How does a binder grip a surface where aromatic rings, positive charges and a stretch of loop backbone lie side by side? The rings call for packing, while the polar groups need partners to replace the water they lose. That is the problem posed by this site on the ENTH domain of epsin from Dictyostelium discoideum.

Here is the target: DAVLNTPEIERKVRDATSNDKWGPSGTQMQEISRASYNYECFPIIMGVIWKRINDPGKFWRHVYKSLLLIDYLVRNGSPQVIRDCRHHTMEIKTLVEFQYIEEEKDVGLSVRERAKQVIDLLQDDQRIKEER

And here is our starting binder, a nanobody of 125 residues: EVQLVESGGGLVQPGGSLRLSCAASGFSLSRYAMSWVRQAPGKGLEWIGRINDLGDTDYNPSLKSLVTISRDNSKNTLYLQMNSLRAEDTATYYCARPRFPGAWSGDDLSDLAYWGQGTTVTVSS

Predicted structure:
Amino acid sequence: DAVLNTPEIERKVRDATSNDKWGPSGTQMQEISRASYNYECFPIIMGVIWKRINDPGKFWRHVYKSLLLIDYLVRNGSPQVIRDCRHHTMEIKTLVEFQYIEEEKDVGLSVRERAKQVIDLLQDDQRIKEER
Amino acid sequence: EVQLVESGGGLVQPGGSLRLSCAASGFSLSRYAMSWVRQAPGKGLEWIGRINDLGDTDYNPSLKSLVTISRDNSKNTLYLQMNSLRAEDTATYYCARPRFPGAWSGDDLSDLAYWGQGTTVTVSS
């Protein structure tokens, strides 16, 4: 029963959505998921996610990893995540058209595909219940 | 149903090379970080390396010069190229996948949820 304090959870979410070429580990996402049930941690978690999901193209990994974390939290975290994400659906929908080219590669494709998957999940109450 | 099937193991002489394959079914290989892990007879599991869903690779430092991980998305197949093999490389080699797309197993192999049955490599004169 690990309990994360408020400054610690902000750092954990930033680490999980960093510009590092590796995505978050399952352990990192599990810790954030547990913290999402804490009323003080929840707004911190979601605040970092929504800030980073709007980062500019060269920080496309911030955007990509924020989508990964959302997908994990919708399946494993506080049900409040689902409601919060539905209130931010337009922000996720704009990412379906995300464009960024890095070293002549369309790295934005990964963002676009993940955004589509998250939108489809959020619109499917039965699938969410089955996944949980 | 998620399945991983390793192949390409066998007997090889010291100094030789071998390419192992891991055929994936039930999911798109390109969406997951994938790992290669080995187990020498009588020893514990040793992580070899990984390739993330974006194509980047990372290797166990002690094996980095000997191995290369790649994948062929059109065949849904992961590869492990091994060179300059030694007797201590004798092991059963596994490919493994984490539970969620994009996630990876850092130092903790417990994040790897799906494993193949393994293919055995014997390095011997």
């Amino acid at each position: 029963d690990a309990v994360l304090n408020t400054p610690e959870i902000e750092r954990k979410v930033r680490d999980a959505t960093s510009n590092d070429k590796w995505g978050p580990s399952g352990t990192q996402m599990q810790e954030i998921s547990r913290a999402s049930y804490n009323y003080e941690c929840f707004p911190i978690i979601m605040g970092v996610i929504w800030k980073r999901i709007n980062d500019p193209g060269k920080f496309w990994r911030h955007v990509y990893k924020s989508l990964l974390l959302i997908d994990y939290l919708v399946r494993n975290g506080s049900p409040q995540v689902i409601r919060d994400c539905r209130h931010h659906t337009m922000e996720i929908k704009t990412l379906v058209e995300f464009q960024y080219i890095e070293e002549e590669k369309d790295v934005g494709l990964s963002v676009r595909e993940r955004a589509k998957q998250v939108i489809d999940l959020l619109q499917d109450d039965q699938r969410i219940k089955e996944e949980r | 149903e998620v399945q991983l099937v390793e192949s390409g193991g066998g007997l090889v002489q010291p100094g030789g090379s071998l390419r192992l394959s891991c055929a994936a079914s039930g999911f798109s290989l390109s969406r997951y970080a994938m790992s290669w892990v080995r187990q020498a007879p009588g020893k514990g599991l040793e992580w070899i390396g990984r390739i993330n869903d974006l194509g980047d690779t990372d290797y166990n430092p002690s094996l980095k010069s000997l191995v290369t991980i790649s994948r062929d998305n059109s065949k849904n197949t992961l590869y492990l190229q091994m060179n300059s093999l030694r007797a201590e490389d004798t092991a059963t080699y596994y490919c493994a996948r984490p539970r969620f797309p994009g996630a990876w197993s850092g130092d903790d192999l417990s994040d790897l949820a799906y494993w193949g049955q393994g293919t055995t490599v014997t390095v011997s004169s």

Numbering runs sequentially along each chain, not by an antibody scheme. Nothing here is measured; structures and binding effects alike are computational predictions.

At the start, the binder's CDR2 meets target K21, W22, W60 and Y64. In its CDR3, W104 lies along the target loop carrying W22, while F100 and P101 rest on the target's helices.

We begin with R31Y, A33G and F100Y. With these installed, the binder is predicted to be about equivalent. Beforehand, R31 grazes target R114 and Q117, A33 grazes target W22, and F100 packs against target Y72 and R75. The edited binder cannot be placed with confidence, so contacts cannot explain the tie. We keep the starting design.

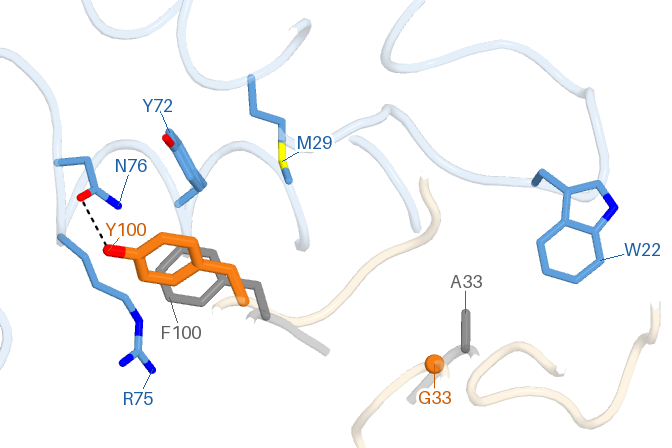
F100Y and A33G near target W22, Y72, R75 and N76, with old side chains gray, new ones orange and target residues blue. Only one of the repeated predictions is pictured each time, with dashes for its possible hydrogen bonds; the text follows the consensus of the predictions, so the two can differ.

Now take R31L alone. The model says it leaves binding about where it was. Leucine removes a positive charge near target R114, which might seem helpful, but there is no reliable pose to show where it settles. The edit is set aside.

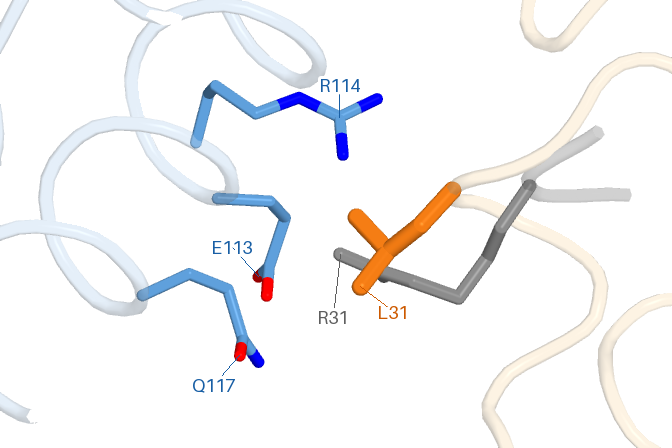
R31L beside target E113, R114 and Q117.

Next come T57L, P101E and A103V. Our model suggests that they hardly affect recognition of the target. E101 replaces proline's packing against target R114 with a salt bridge, V103 settles against target S25 where alanine only skimmed the surface, and position 57 loses its light touch on target W22. Binder D53 and L54 gain contacts, while N52 and D56 give up theirs with target K21. Gains and losses may cancel, and the starting design stays.

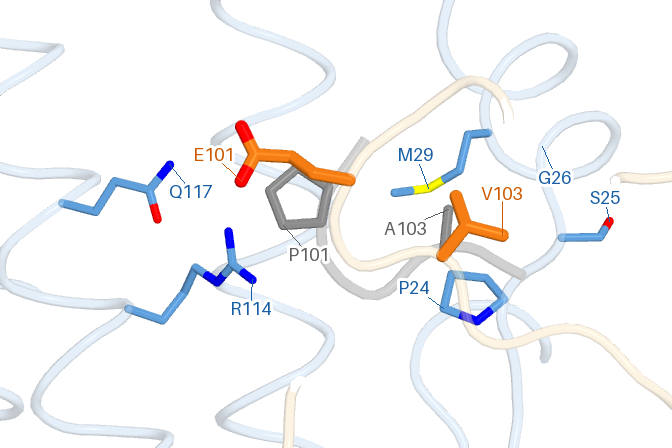
P101E and A103V with target P24, S25, G26 and R114.

Consider R31L, A33E and F100Y together. Against the best design so far, they likely win on predicted binding. Where arginine made only glancing contact, L31 packs against target Q117, and its backbone hydrogen bonds to target R114. Y100 stays on target Y72, no longer packs against R75, and hydrogen bonds to N76, plausibly through its added hydroxyl. E33 finds no lasting partner, and binder N52 loses its bond to the target's K21 backbone. Since R31L alone ties, the gain seems to need at least one of its companions. We carry all three forward.

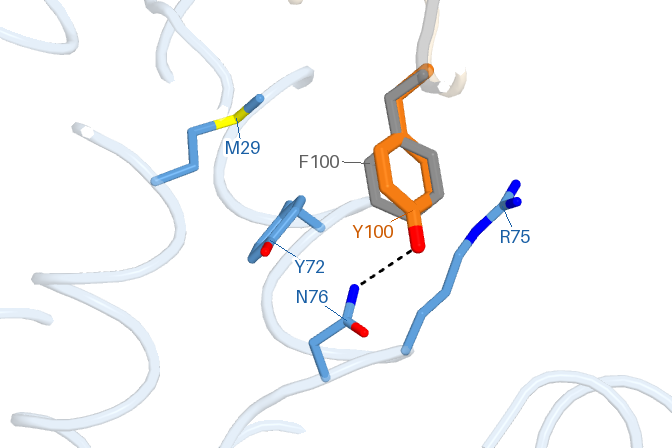
F100Y among target M29, Y72, R75 and N76.

On that design, we try A103Y. Predicted binding after this edit: reduced, tentatively. The alanine sits lightly against target P24, G26 and M29. A bulky ring may be hard to fit there, though without a trustworthy pose that remains a guess. Alanine stays.

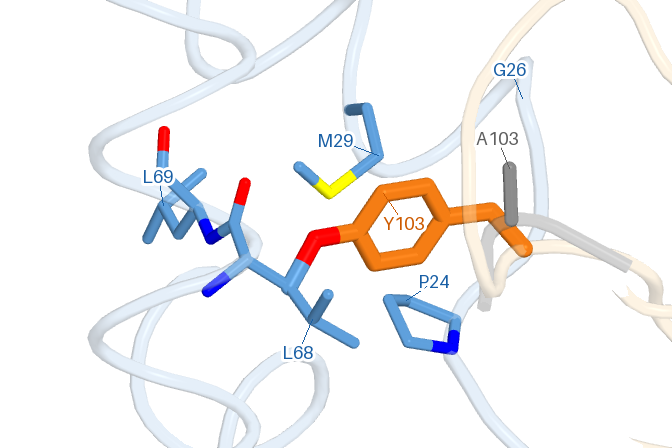
A103Y near target P24, G26, M29 and L68.

The next design brings R50L, P98G and D111E. Our model estimates that they boost binding. By this stage, R50 and D111 have lost their starting contacts. L50 now packs against target W22, a natural pairing of hydrocarbon and indole. E111, a methylene longer than aspartate, hydrogen bonds to target T27. Position 98 has no stable contact before or after, though glycine may let CDR3 adjust. Binder Y100 loses its bond to target N76, so that bond appears dispensable. We cannot divide the credit, and all three edits join the best design so far.

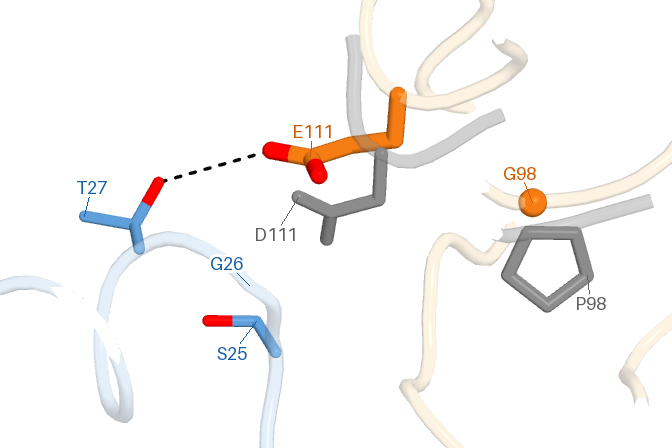
D111E and P98G with target S25, G26 and T27.

Now P101W, G102W and W104M, all in CDR3. With these installed, we expect a far inferior binder. P101 and G102 only brush the target, around L68 and R114, whereas W104 packs against target W22 and G23 and pairs its backbone with that of P24. No dependable pose emerges. Crowding by the new rings, loss of the old one, or both could be responsible, and we keep none of these edits.

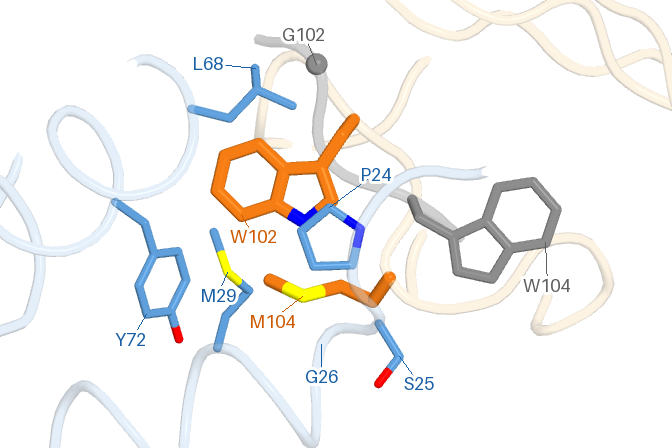
W104M and G102W near target P24, M29, L68 and Y72, with the old binder laid onto the new pose.

What about L31Q, L54V and W104V? The model says they weaken the interface. Yet Q31 holds leucine's contacts and adds packing against target R114. V54 stays on target W60 and Y64 and adds a backbone hydrogen bond to K105. V104 preserves tryptophan's contacts and also packs against target P24. The contacts do not explain the loss, though the smaller valines may bury less surface. These edits are dropped.

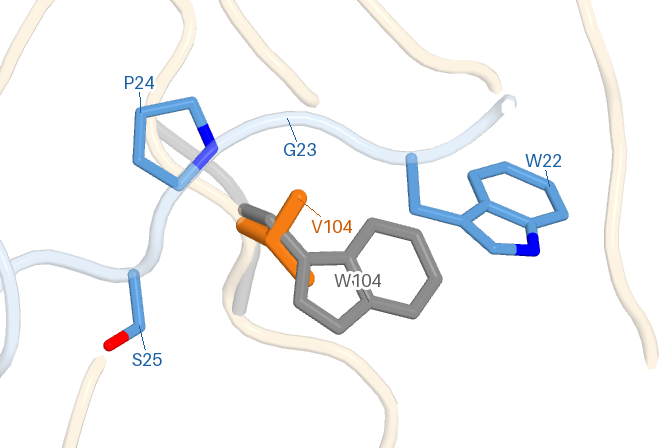
W104V beside target W22, G23, P24 and S25.

Then there is T57K, in CDR2. Our model suggests that it has little effect on recognition. Threonine just grazes target W22, and lysine just grazes K21 and W22. The position appears peripheral, and we stay with threonine.

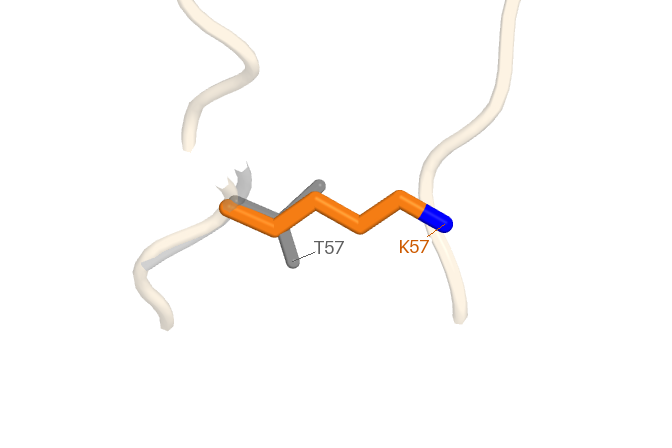
T57K, with no target residue close enough to be drawn.

Back in CDR3, we have Y100I, G102M and A103M. Against the best design so far, they likely lose on computed binding. I100 still rests on target Y72, and M102, like glycine, makes only light contact. M103 goes much further than alanine, packing against target W22, G23, Y64, K65 and L68 and bonding backbone to backbone with G23. Binder P101 and S105 gain packing too. But binder W104 loses both its packing and its backbone bond. Methionine seems to displace tryptophan, and the new contacts apparently fail to compensate. We leave this design behind.

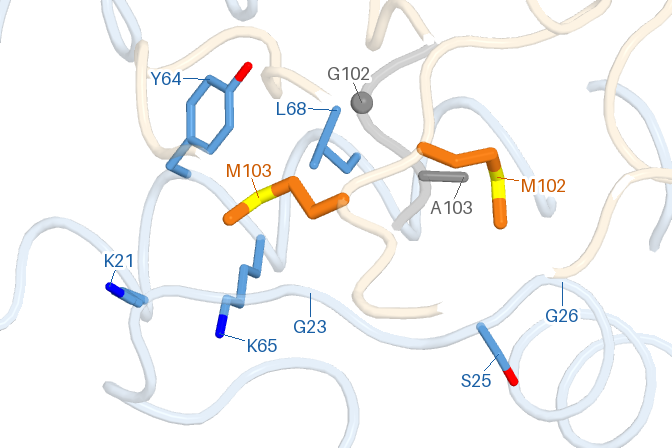
A103M and G102M among target G23, S25, Y64, K65 and L68.

Next are L31Y, N52D and E111D. Predicted binding after these edits: greatly reduced, tentatively. Beforehand, L31 engages target R114 and Q117, N52 packs against target W22, and E111 bonds to target T27. The new pose is uncertain. A charge against the indole, a shorter reach toward T27 or extra bulk in CDR1 could each cost something. None is carried forward.

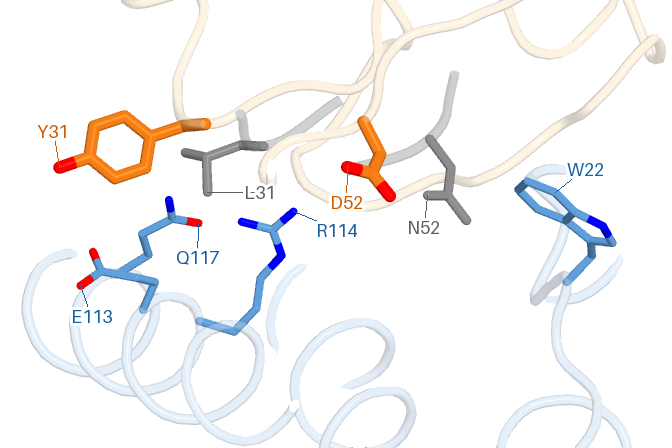
L31Y and N52D with target W22, E113, R114 and Q117.

Turn to D53N, D56W and D58I. Our model estimates that they sharply diminish binding. D53 packs against and hydrogen bonds to target Y64, and forms a salt bridge with target R114. D56 lies against target K21 and W22, and D58 against W22. We have no secure pose afterward, but stripping three negative charges from a loop that faces lysine and arginine is a plausible cause. The aspartates stay.

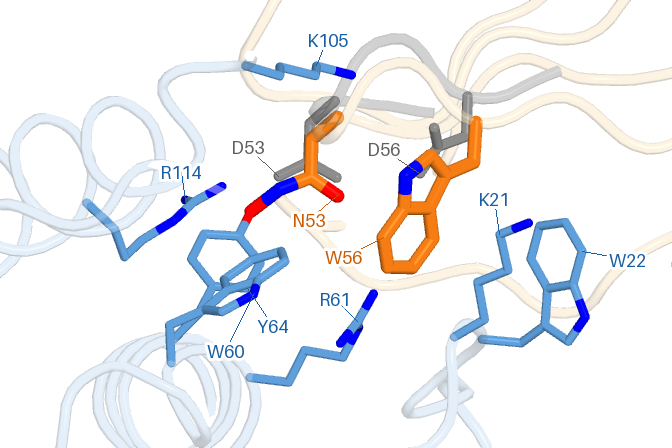
D56W and D53N near target K21, W22, Y64 and R114.

Now T57W, Y100F and W104L. With these installed, the binder is predicted to be far inferior. W57 remains at the margin, and F100 still packs against target Y72. L104 keeps target W22 and the backbone bond to P24 but loses the packing against G23. Such modest changes hardly account for so large a drop, although the missing indole is again a suspect. The best design so far stands.

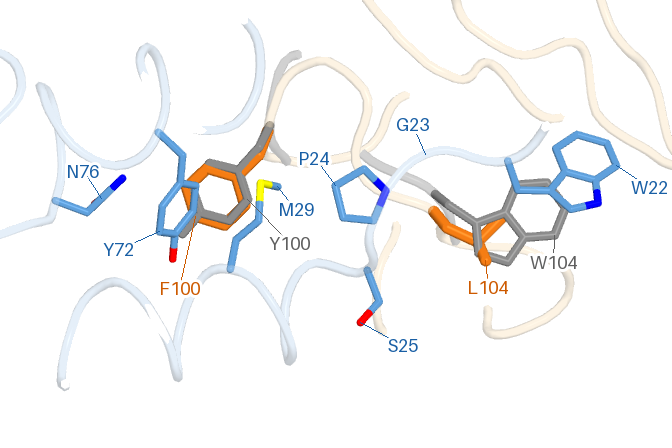
W104L and Y100F with target W22, G23, P24 and Y72.

Take D107K, in CDR3. The model says it strengthens the interface. Neither aspartate nor lysine holds a steady contact with the target, so contacts offer no explanation. Reversing the charge may affect the loop's conformation or longer-range electrostatics. We keep the edit.

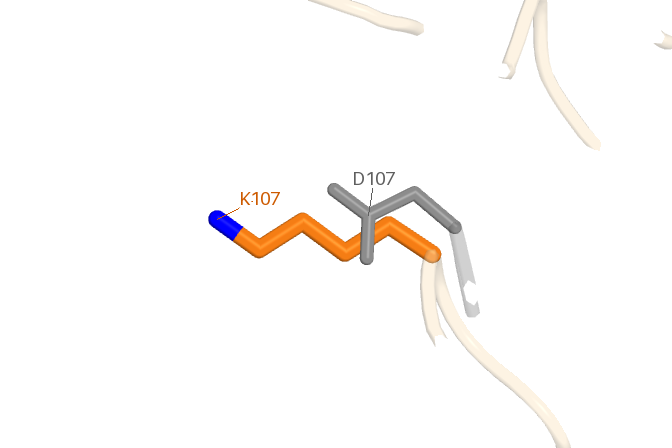
D107K, with no target residue near enough to appear.

That gives the best design overall, carrying R31L, A33E, R50L, P98G, F100Y, D107K and D111E. It is predicted to bind far better than the start, with moderate confidence in the modelled interface.

Its sequence is: EVQLVESGGGLVQPGGSLRLSCAASGFSLSLYEMSWVRQAPGKGLEWIGLINDLGDTDYNPSLKSLVTISRDNSKNTLYLQMNSLRAEDTATYYCARGRYPGAWSGKDLSELAYWGQGTTVTVSS

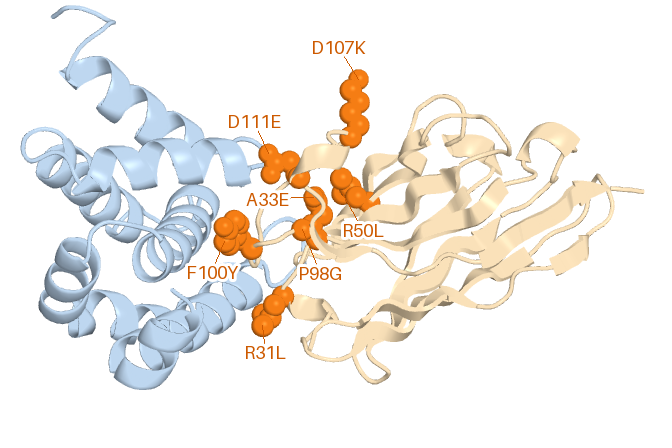
The whole final complex, with the target pale blue, the binder pale orange and side chains that differ from the start as orange spheres.

So what does this target want? The predictions favor surrounding its W22 with binder L50, N52, D56, D58 and W104, with the W104 backbone bonded to target P24. They favor an aspartate at binder position 53 to engage target Y64 and R114, and leucines at 54 and 31 to pack against the helices. At binder position 100 they favor a side chain such as tyrosine on target Y72, at 111 a glutamate that reaches target T27, and at 107 lysine over aspartate, despite no steady contact.

They disfavor tyrosine at binder position 103, along with designs that crowd positions 101 to 103, strip the CDR2 aspartates, or replace or displace W104. Most of those lessons come from grouped edits, so they apply more firmly to the combinations than to any single residue.